Mutations in a nanobody against a BlaI/MecI/CopY family regulator

A phenylalanine set in an aspartate-rich helix is the most distinctive residue of the site examined here. The target is a BlaI/MecI/CopY family transcriptional regulator from Stappiaceae, possibly a single domain of it, and the binder is a 118-residue nanobody. Nothing has been assayed: all structures and all effects on binding are computed.

Target sequence: MEQQYAVASSRELRQQRKAAMLLELHEKITEMLVDISPKLTLDEVMIRQIIYIHDAKNIETDINSFPSFIDLNKTSINRKLNKLVELDYIKRTKKGRKYIYNTSDSVLRTEHKNEEGTDIVDPIFDQIVDMIDTLIRE

Starting nanobody: QVQLQESGGGLVQAGGSLRLSCAASGSSFRLYSYGWYRQAPGKEREFVAAINVFGKTNYADSVKGRFTISRDNAKNTVYLQMNSLKPEDTAVYYCAVLRLFSLSAQYWGQGTQVTVSS

Computed backbone of the complex, before any changes:
């Protein structure tokens, strides 16, 4: 009876650790997004990240491309897109009769260097990779 | 702490080909994007090619149609196939780990020399 209980407790502890690690991963991803998103609201960050993910997958993005959990009307989405273009996070181009949105050239080519020209390491992303790697092994 | 080691550089005549390799160690290879940069003497490093986790590639205009980047997740290796080489391609070529959603480098390899003679 104690051996059976101990085995169940060990499995429950492992699942609790995985759940806690998933919450910590969510927190770390949020921290990274906040750090690279000065002057943006949560909705604006989500819209921008959808455009970035679409670009990474070769998926074209227009005003109709946003998933339903972006619970905003097109007027609100368009206003947020305009702000993202003004801040140079994304670029707008005309394709026929519609606008297409992509990652801006400046974001694609941003080099995070100090004044001496030395590369700055981004430890938040490395921490995220380490957390994912740990979750996969468990 | 990702370590990158380039190989495959050398001397080649104009019009020839080389294949560069970049072995990655100490990392979850498949979770990163990779690229190649190059630096000619007296010039700044310039972007050459990139490949992301989904296999999407990007190329500098000067190498499009001549260079092909690829990755082999089983071997933890990135490749740059360089065809139709020109003297202007002479440079030290650096493998890089790229930042998320960017072509900018986070970590660099040691570099490998490519020399294209006319």
């Amino acid at each position: 009876m104690e051996q059976q209980y101990a085995v169940a407790s060990s499995r429950e502890l492992r699942q609790q650790r995985k759940a806690a690690m998933l919450l910590e991963l969510h927190e770390k991803i949020t921290e990274m997004l906040v750090d690279i998103s000065p002057k943006l609201t949560l909705d604006e960050v989500m819209i921008r990240q959808i455009i970035y993910i679409h670009d990474a997958k070769n998926i074209e993005t227009d005003i109709n491309s946003f998933p339903s959990f972006i619970d905003l009307n097109k007027t609100s989405i368009n206003r947020k897109l305009n702000k993202l273009v003004e801040l140079d996070y994304i670029k707008r181009t005309k394709k026929g009769r519609k606008y297409i949105y992509n990652t801006s050239d400046s974001v694609l080519r941003t080099e995070h260097k100090n004044e001496e020209g030395t590369d700055i390491v981004d430890p938040i992303f490395d921490q995220i990779v380490d957390m994912i790697d740990t979750l996969i092994r468990e | 702490q990702v370590q990158l080691q380039e190989s495959g550089g050398g001397l080649v005549q104009a019009g020839g080909s080389l294949r560069l390799s970049c072995a990655a160690s100490g990392s979850s290879f498949r979770l990163y994007s990779y690229g190649w940069y190059r630096q000619a003497p007296g010039k700044e490093r310039e972007f050459v090619a990139a490949i992301n986790v989904f296999g999407k590639t990007n190329y500098a205009d000067s190498v499009k149609g001549r260079f092909t980047i690829s990755r082999d997740n089983a071997k933890n290796t990135v490749y740059l196939q360089m065809n139709s080489l020109k003297p202007e391609d002479t440079a030290v070529y650096y493998c890089a780990v790229l930042r998320l959603f960017s072509l900018s480098a986070q970590y660099w390899g040691q570099g490998t020399q490519v020399t294209v003679s006319s």

Residues are numbered sequentially along each chain, with no antibody numbering scheme. In the starting model, CDR1 lies against the target helix bearing F125, D126, V129 and D133. CDR2 meets target residues D55 to N58, where another helix ends. CDR3 touches the target at Y52, L108 and the stretch from D122 to D126. Each trial makes one mutation in the best design so far, initially the starting nanobody, and is compared with that design.

Trial 1. When K56→E is put into CDR2, predicted affinity for the target falls sharply. The binder's lysine hydrogen-bonds to the backbone of target D55 and rests against A56 and N58, whereas the variant cannot be placed with confidence. Glutamate probably suits this spot poorly because it cannot donate a hydrogen bond and brings negative charge near D55. K56 is retained.

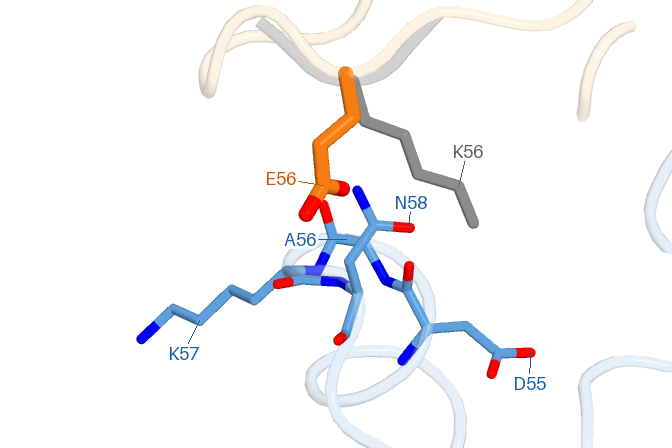
K56→E laid onto the earlier design's pose near target D55, A56, K57 and N58, with the old side chain in gray, the new one in orange and target residues in blue. Dashes in these pictures mark polar contacts in a single prediction; the text counts only contacts that most of the models share.

Trial 2. In the presence of K56→G, predicted binding appears diminished. Glycine only grazes target A56, and the hydrogen bond to D55 and the contact with N58 are gone. Since removing the side chain is costly even without an opposing charge, the lysine seems to make a contribution of its own, and it stays.

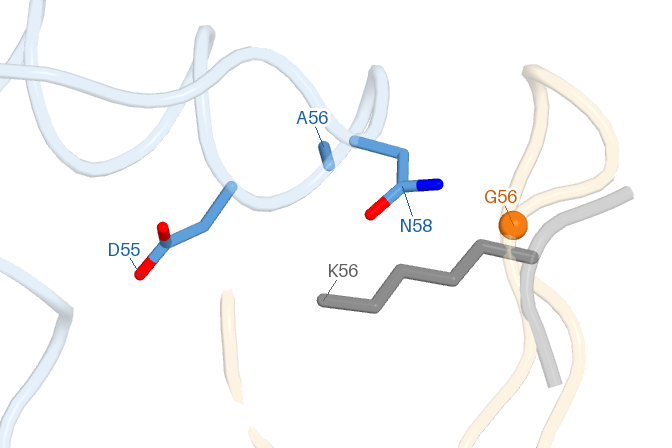
K56→G beside target D55, A56 and N58.

Trial 3. The F101→V variant, altered in CDR3, is predicted to bind the target far worse. The phenylalanine lies against target Y52, and with valine no reliable arrangement of the complex emerges. A short, branched side chain plausibly lacks the reach and flat surface needed to meet the tyrosine ring. The mutation is discarded.

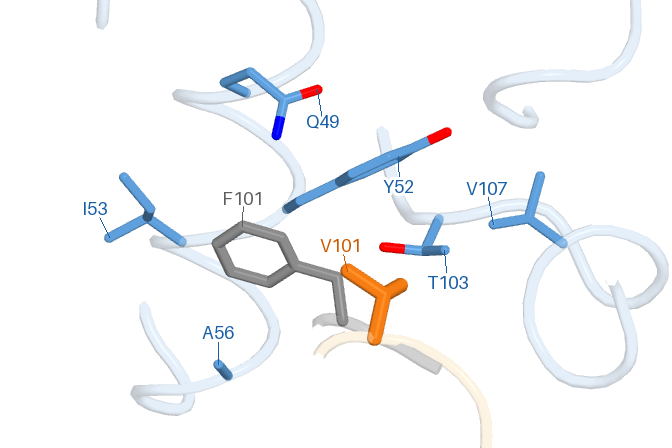
F101→V with target Q49, Y52, I53, A56 and V107.

Trial 4. When S28→T is put into CDR1, predicted affinity rises. Serine hydrogen-bonds to target D133, while threonine instead nestles against V129 and D133. Its extra methyl group probably suits the nonpolar surface of the valine. Binder R99 also gains a salt bridge with target D119, which may share in the improvement. This variant becomes the best design so far.

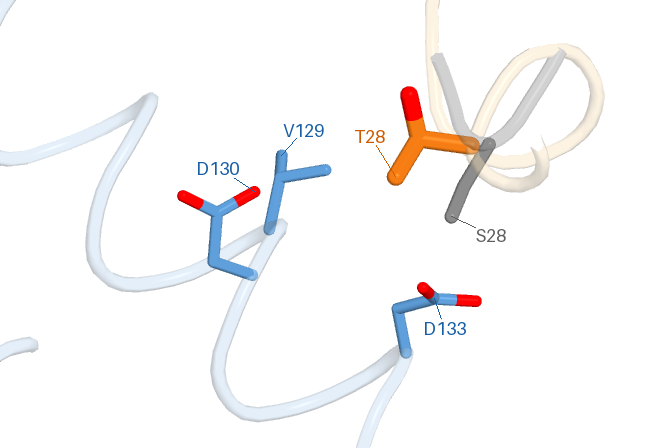
S28→T beside target V129, D130 and D133.

Trial 5. In the presence of N52→K in CDR2, predicted binding appears greatly diminished. The binder's asparagine hydrogen-bonds to the backbone of target A56, and the lysine variant yields no trustworthy model of the complex. Lysine can also donate hydrogen bonds, but it may be too long to do so at this distance. N52 is kept.

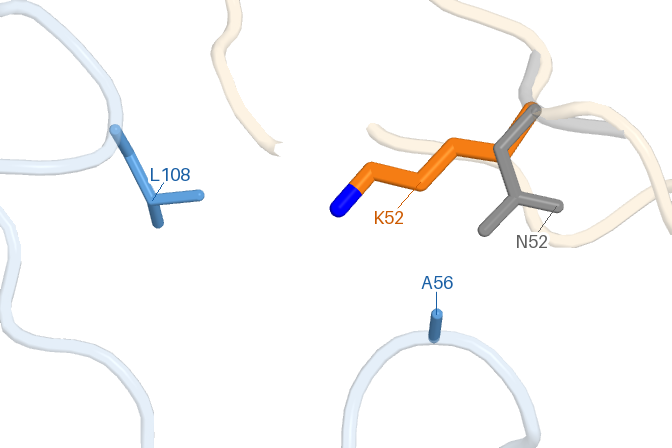
N52→K laid onto the earlier design's pose, with target A56 and L108.

Trial 6. The S104→D variant, altered in CDR3, is predicted to bind far worse. Serine lightly brushes the target from L108 to E111. Aspartate presses against R109 but forms no salt bridge with it. The contacts alone do not explain so large a loss, although an unpaired negative charge near target E111 could be unfavorable. The serine remains.

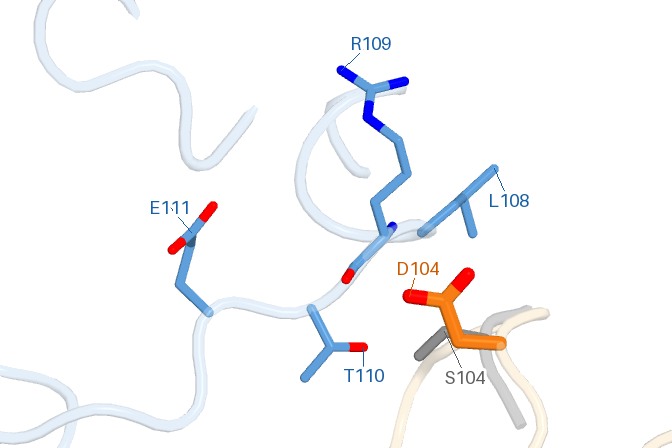
S104→D alongside target L108, R109, T110 and E111.

Trial 7. When L103→F is put into CDR3, predicted affinity falls. The leucine's backbone hydrogen-bonds to the backbone of target L108. Phenylalanine instead lies against Y52 and L108, and the whole binder shifts. Framework residue Y37 now hydrogen-bonds to the L108 backbone, and framework R45 pairs with target D119 while approaching the like-charged K113.

The shift costs the hydrogen bonds from binder S27 to target D133 and from binder Y32 to target D126, along with the salt bridge between R99 and D119. The larger ring apparently fits only at the expense of more useful contacts, and L103 is retained.

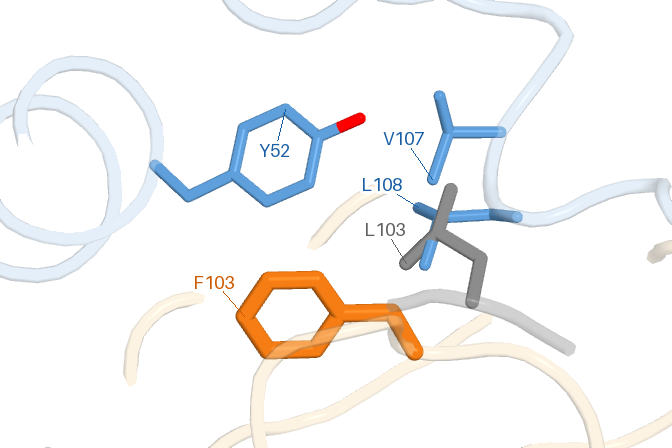
L103→F near target Y52, V107 and L108, with the old binder laid onto the new pose.

Trial 8. In the presence of L100→P in CDR3, predicted binding appears enhanced. Leucine touches target M32 and F125, whereas proline keeps only F125. Elsewhere, binder F101 gains contact with target I53, and binder Q106 recovers a hydrogen bond to the D122 backbone that the starting model also shows. Proline restricts backbone rotation and may hold the loop in a shape that seats these residues better. P100 joins T28 in the best design so far.

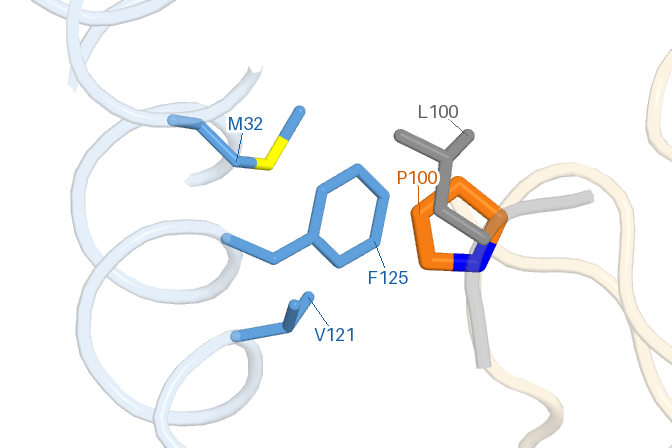
L100→P with target M32, V121 and F125.

Trial 9. The Y32→V variant, altered in CDR1, is predicted to bind far worse. The tyrosine sits against target F125 and V129 and hydrogen-bonds to D126. With valine, the placement of the binder becomes uncertain. Both the ring and the hydroxyl are removed, so this trial cannot separate their roles. The mutation is not carried forward.

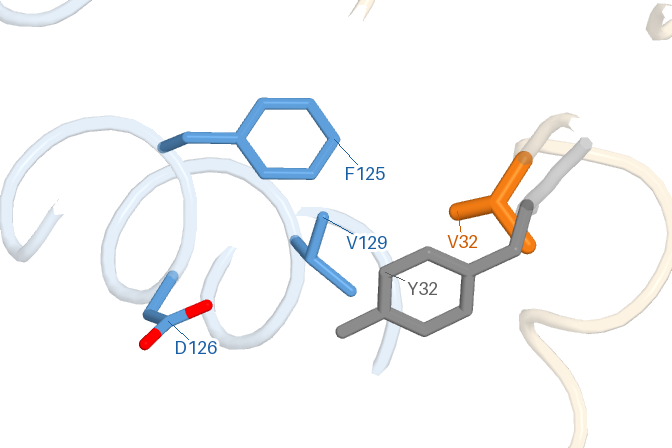
Y32→V facing target F125, D126 and V129.

Trial 10. When N52→W is put into CDR2, predicted affinity drops steeply. No dependable pose is found, so nothing can be said to replace the asparagine's hydrogen bond to the backbone of target A56. Together with the lysine result, this suggests that the position needs a compact polar group and has little room for larger ones. N52 stays.

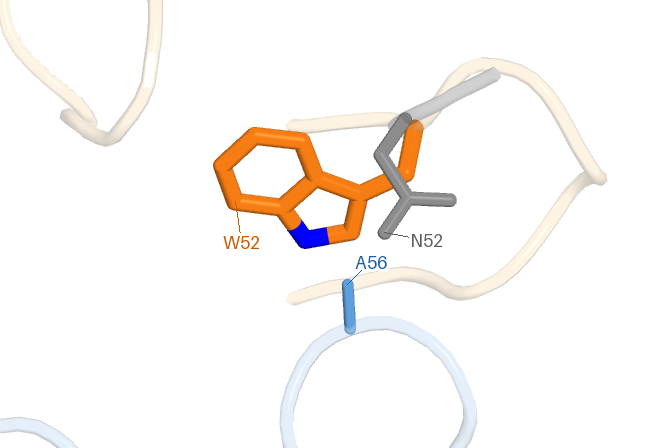
N52→W laid onto the earlier design's pose, next to target A56.

Trial 11. In the presence of Y32→F, predicted binding appears much diminished. The ring still meets target F125 and V129, but the hydrogen bond to D126 disappears, and binder L31 loses contact with V129 and D133. Only the hydroxyl has been removed, which implies that its bond to the aspartate matters and may help seat the rest of CDR1. The tyrosine is kept.

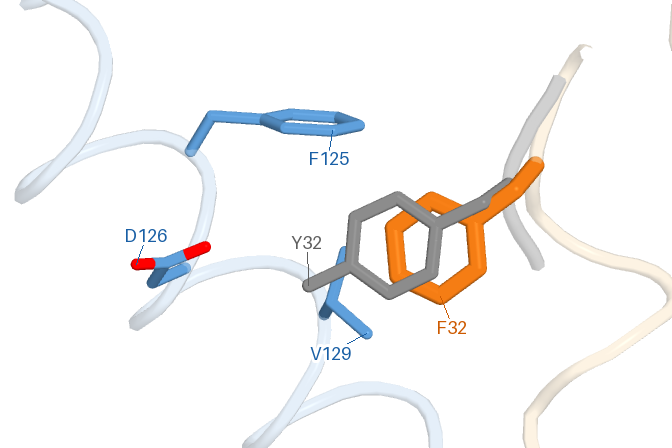
Y32→F facing target F125, D126 and V129.

Trial 12. The F54→I variant, altered in CDR2, is predicted to bind far worse. The phenylalanine covers target A56 and K57, while the isoleucine variant has no convincingly modelled position on the target. Both side chains are hydrophobic, so the size and flatness of the ring are probably what count. F54 remains.

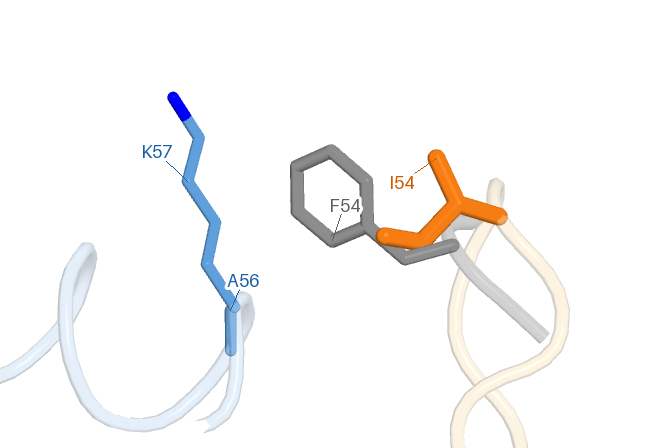
F54→I beside target A56 and K57.

Trial 13. When Y107→R is put into CDR3, predicted affinity rises. The tyrosine touches and hydrogen-bonds to target D126, and arginine replaces this with a salt bridge. A positive side chain is a natural match for this acidic helix, which probably explains much of the gain. Binder R99 also comes into contact with target E111, and binder S104 gains a hydrogen bond to the T110 backbone. The best design so far now carries T28, P100 and R107.

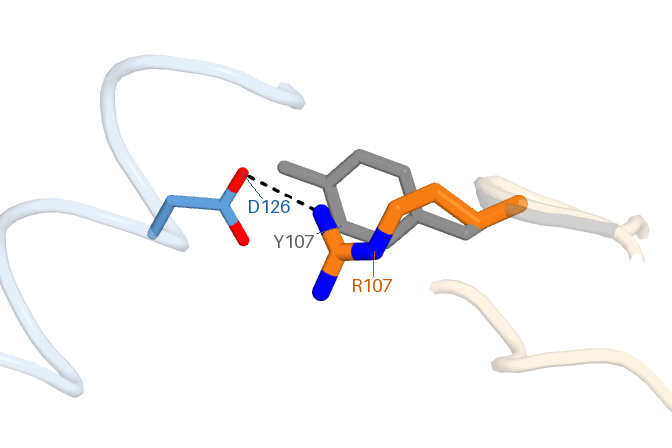
Y107→R next to target D126.

Trial 14. In the presence of F54→I, now tested with R107 in place, predicted binding again appears greatly diminished. This time the model shows isoleucine touching target K57 but no longer A56, and binder R99 loses its contact with target E111. The result supports the inference that a broad ring is needed to span A56 and K57. The mutation is again dropped.

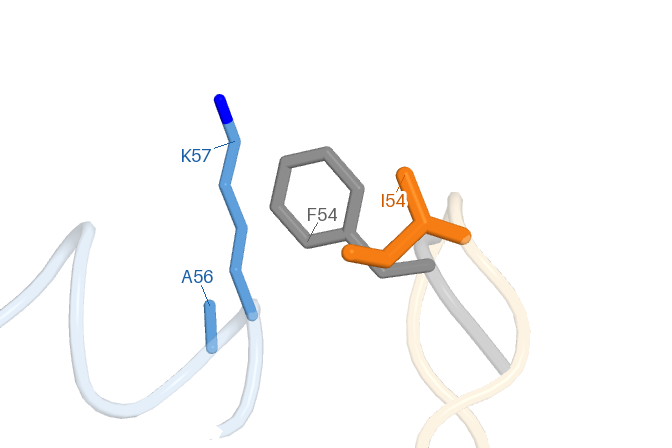
F54→I beside target A56 and K57.

Trial 15. The Y32→W variant is predicted to bind far worse. Tryptophan lies against target F125, D126 and V129 but lacks the tyrosine's hydrogen bond to D126. Binder Q1 picks up a hydrogen bond to that aspartate, while binder R99 loses its close contact with target D122. Valine, phenylalanine and tryptophan all lack the hydroxyl, which suggests that nonpolar surface cannot substitute for it. Y32 is retained.

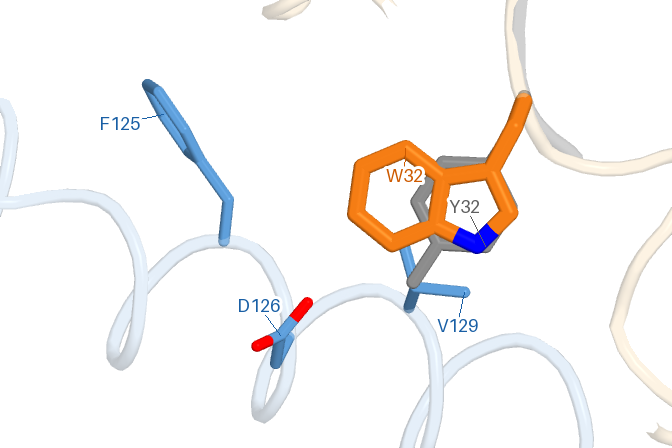
Y32→W facing target F125, D126 and V129.

Trial 16. When F101→H is put into CDR3, predicted affinity falls. By this stage the phenylalanine reaches target Y52, I53 and A56. Histidine keeps only Y52, and binder S104 loses its hydrogen bond to the T110 backbone. As with valine, a smaller side chain seems to cover this largely nonpolar patch less well, and histidine's polarity may add to the cost. F101 stays.

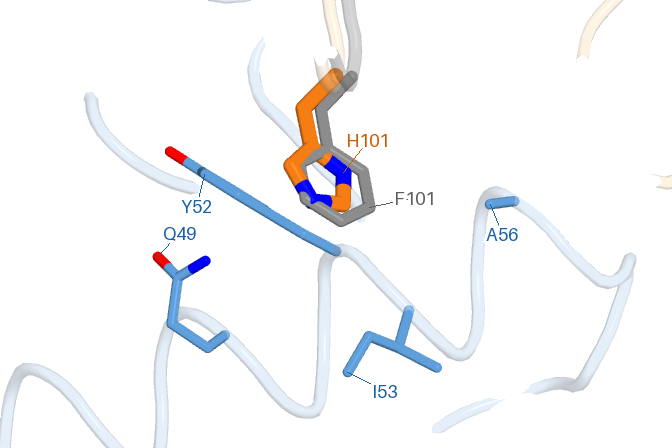
F101→H with target Q49, Y52, I53 and A56.

The best design overall is that of trial 13, carrying S28→T, L100→P and Y107→R. It is predicted to bind far better than the starting nanobody, and its interface is modelled with confidence.

Final nanobody: QVQLQESGGGLVQAGGSLRLSCAASGSTFRLYSYGWYRQAPGKEREFVAAINVFGKTNYADSVKGRFTISRDNAKNTVYLQMNSLKPEDTAVYYCAVLRPFSLSAQRWGQGTQVTVSS

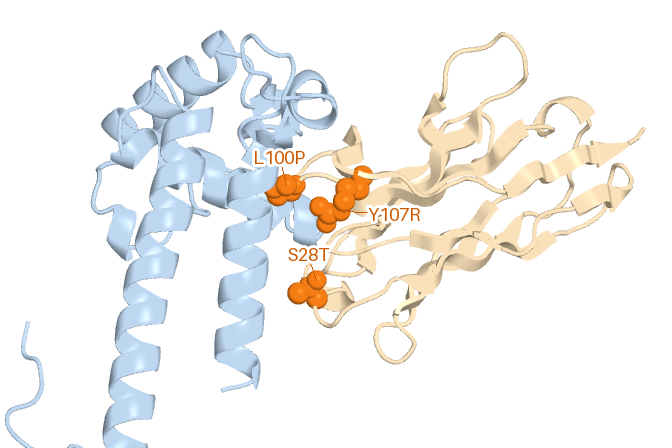
The whole final complex, with the target in pale blue, the binder in pale orange and the side chains that differ from the start as orange spheres.

Along the target's acidic helix, the predictions favor nonpolar contact with F125 and V129 combined with polar partners for the aspartates. Binder position 32 calls for tyrosine, whose ring and hydroxyl serve both purposes. Threonine is preferred at 28, proline at 100 and arginine at 107, where it pairs with target D126. Binder R99, though never mutated, forms modelled salt bridges with target E111, D119 and D122.

Around target Y52 to N58, the predictions favor phenylalanine at binder positions 54 and 101, with asparagine at 52 and lysine at 56 bonding to the target backbone. Along target L108 to T110, they favor leucine at binder position 103 and serine at 104, which preserve hydrogen bonds to the backbone. They disfavor acidic residues at binder positions 56 and 104, larger side chains at 52 and 103, smaller ones at 54, 56 and 101, and loss of the hydroxyl at 32.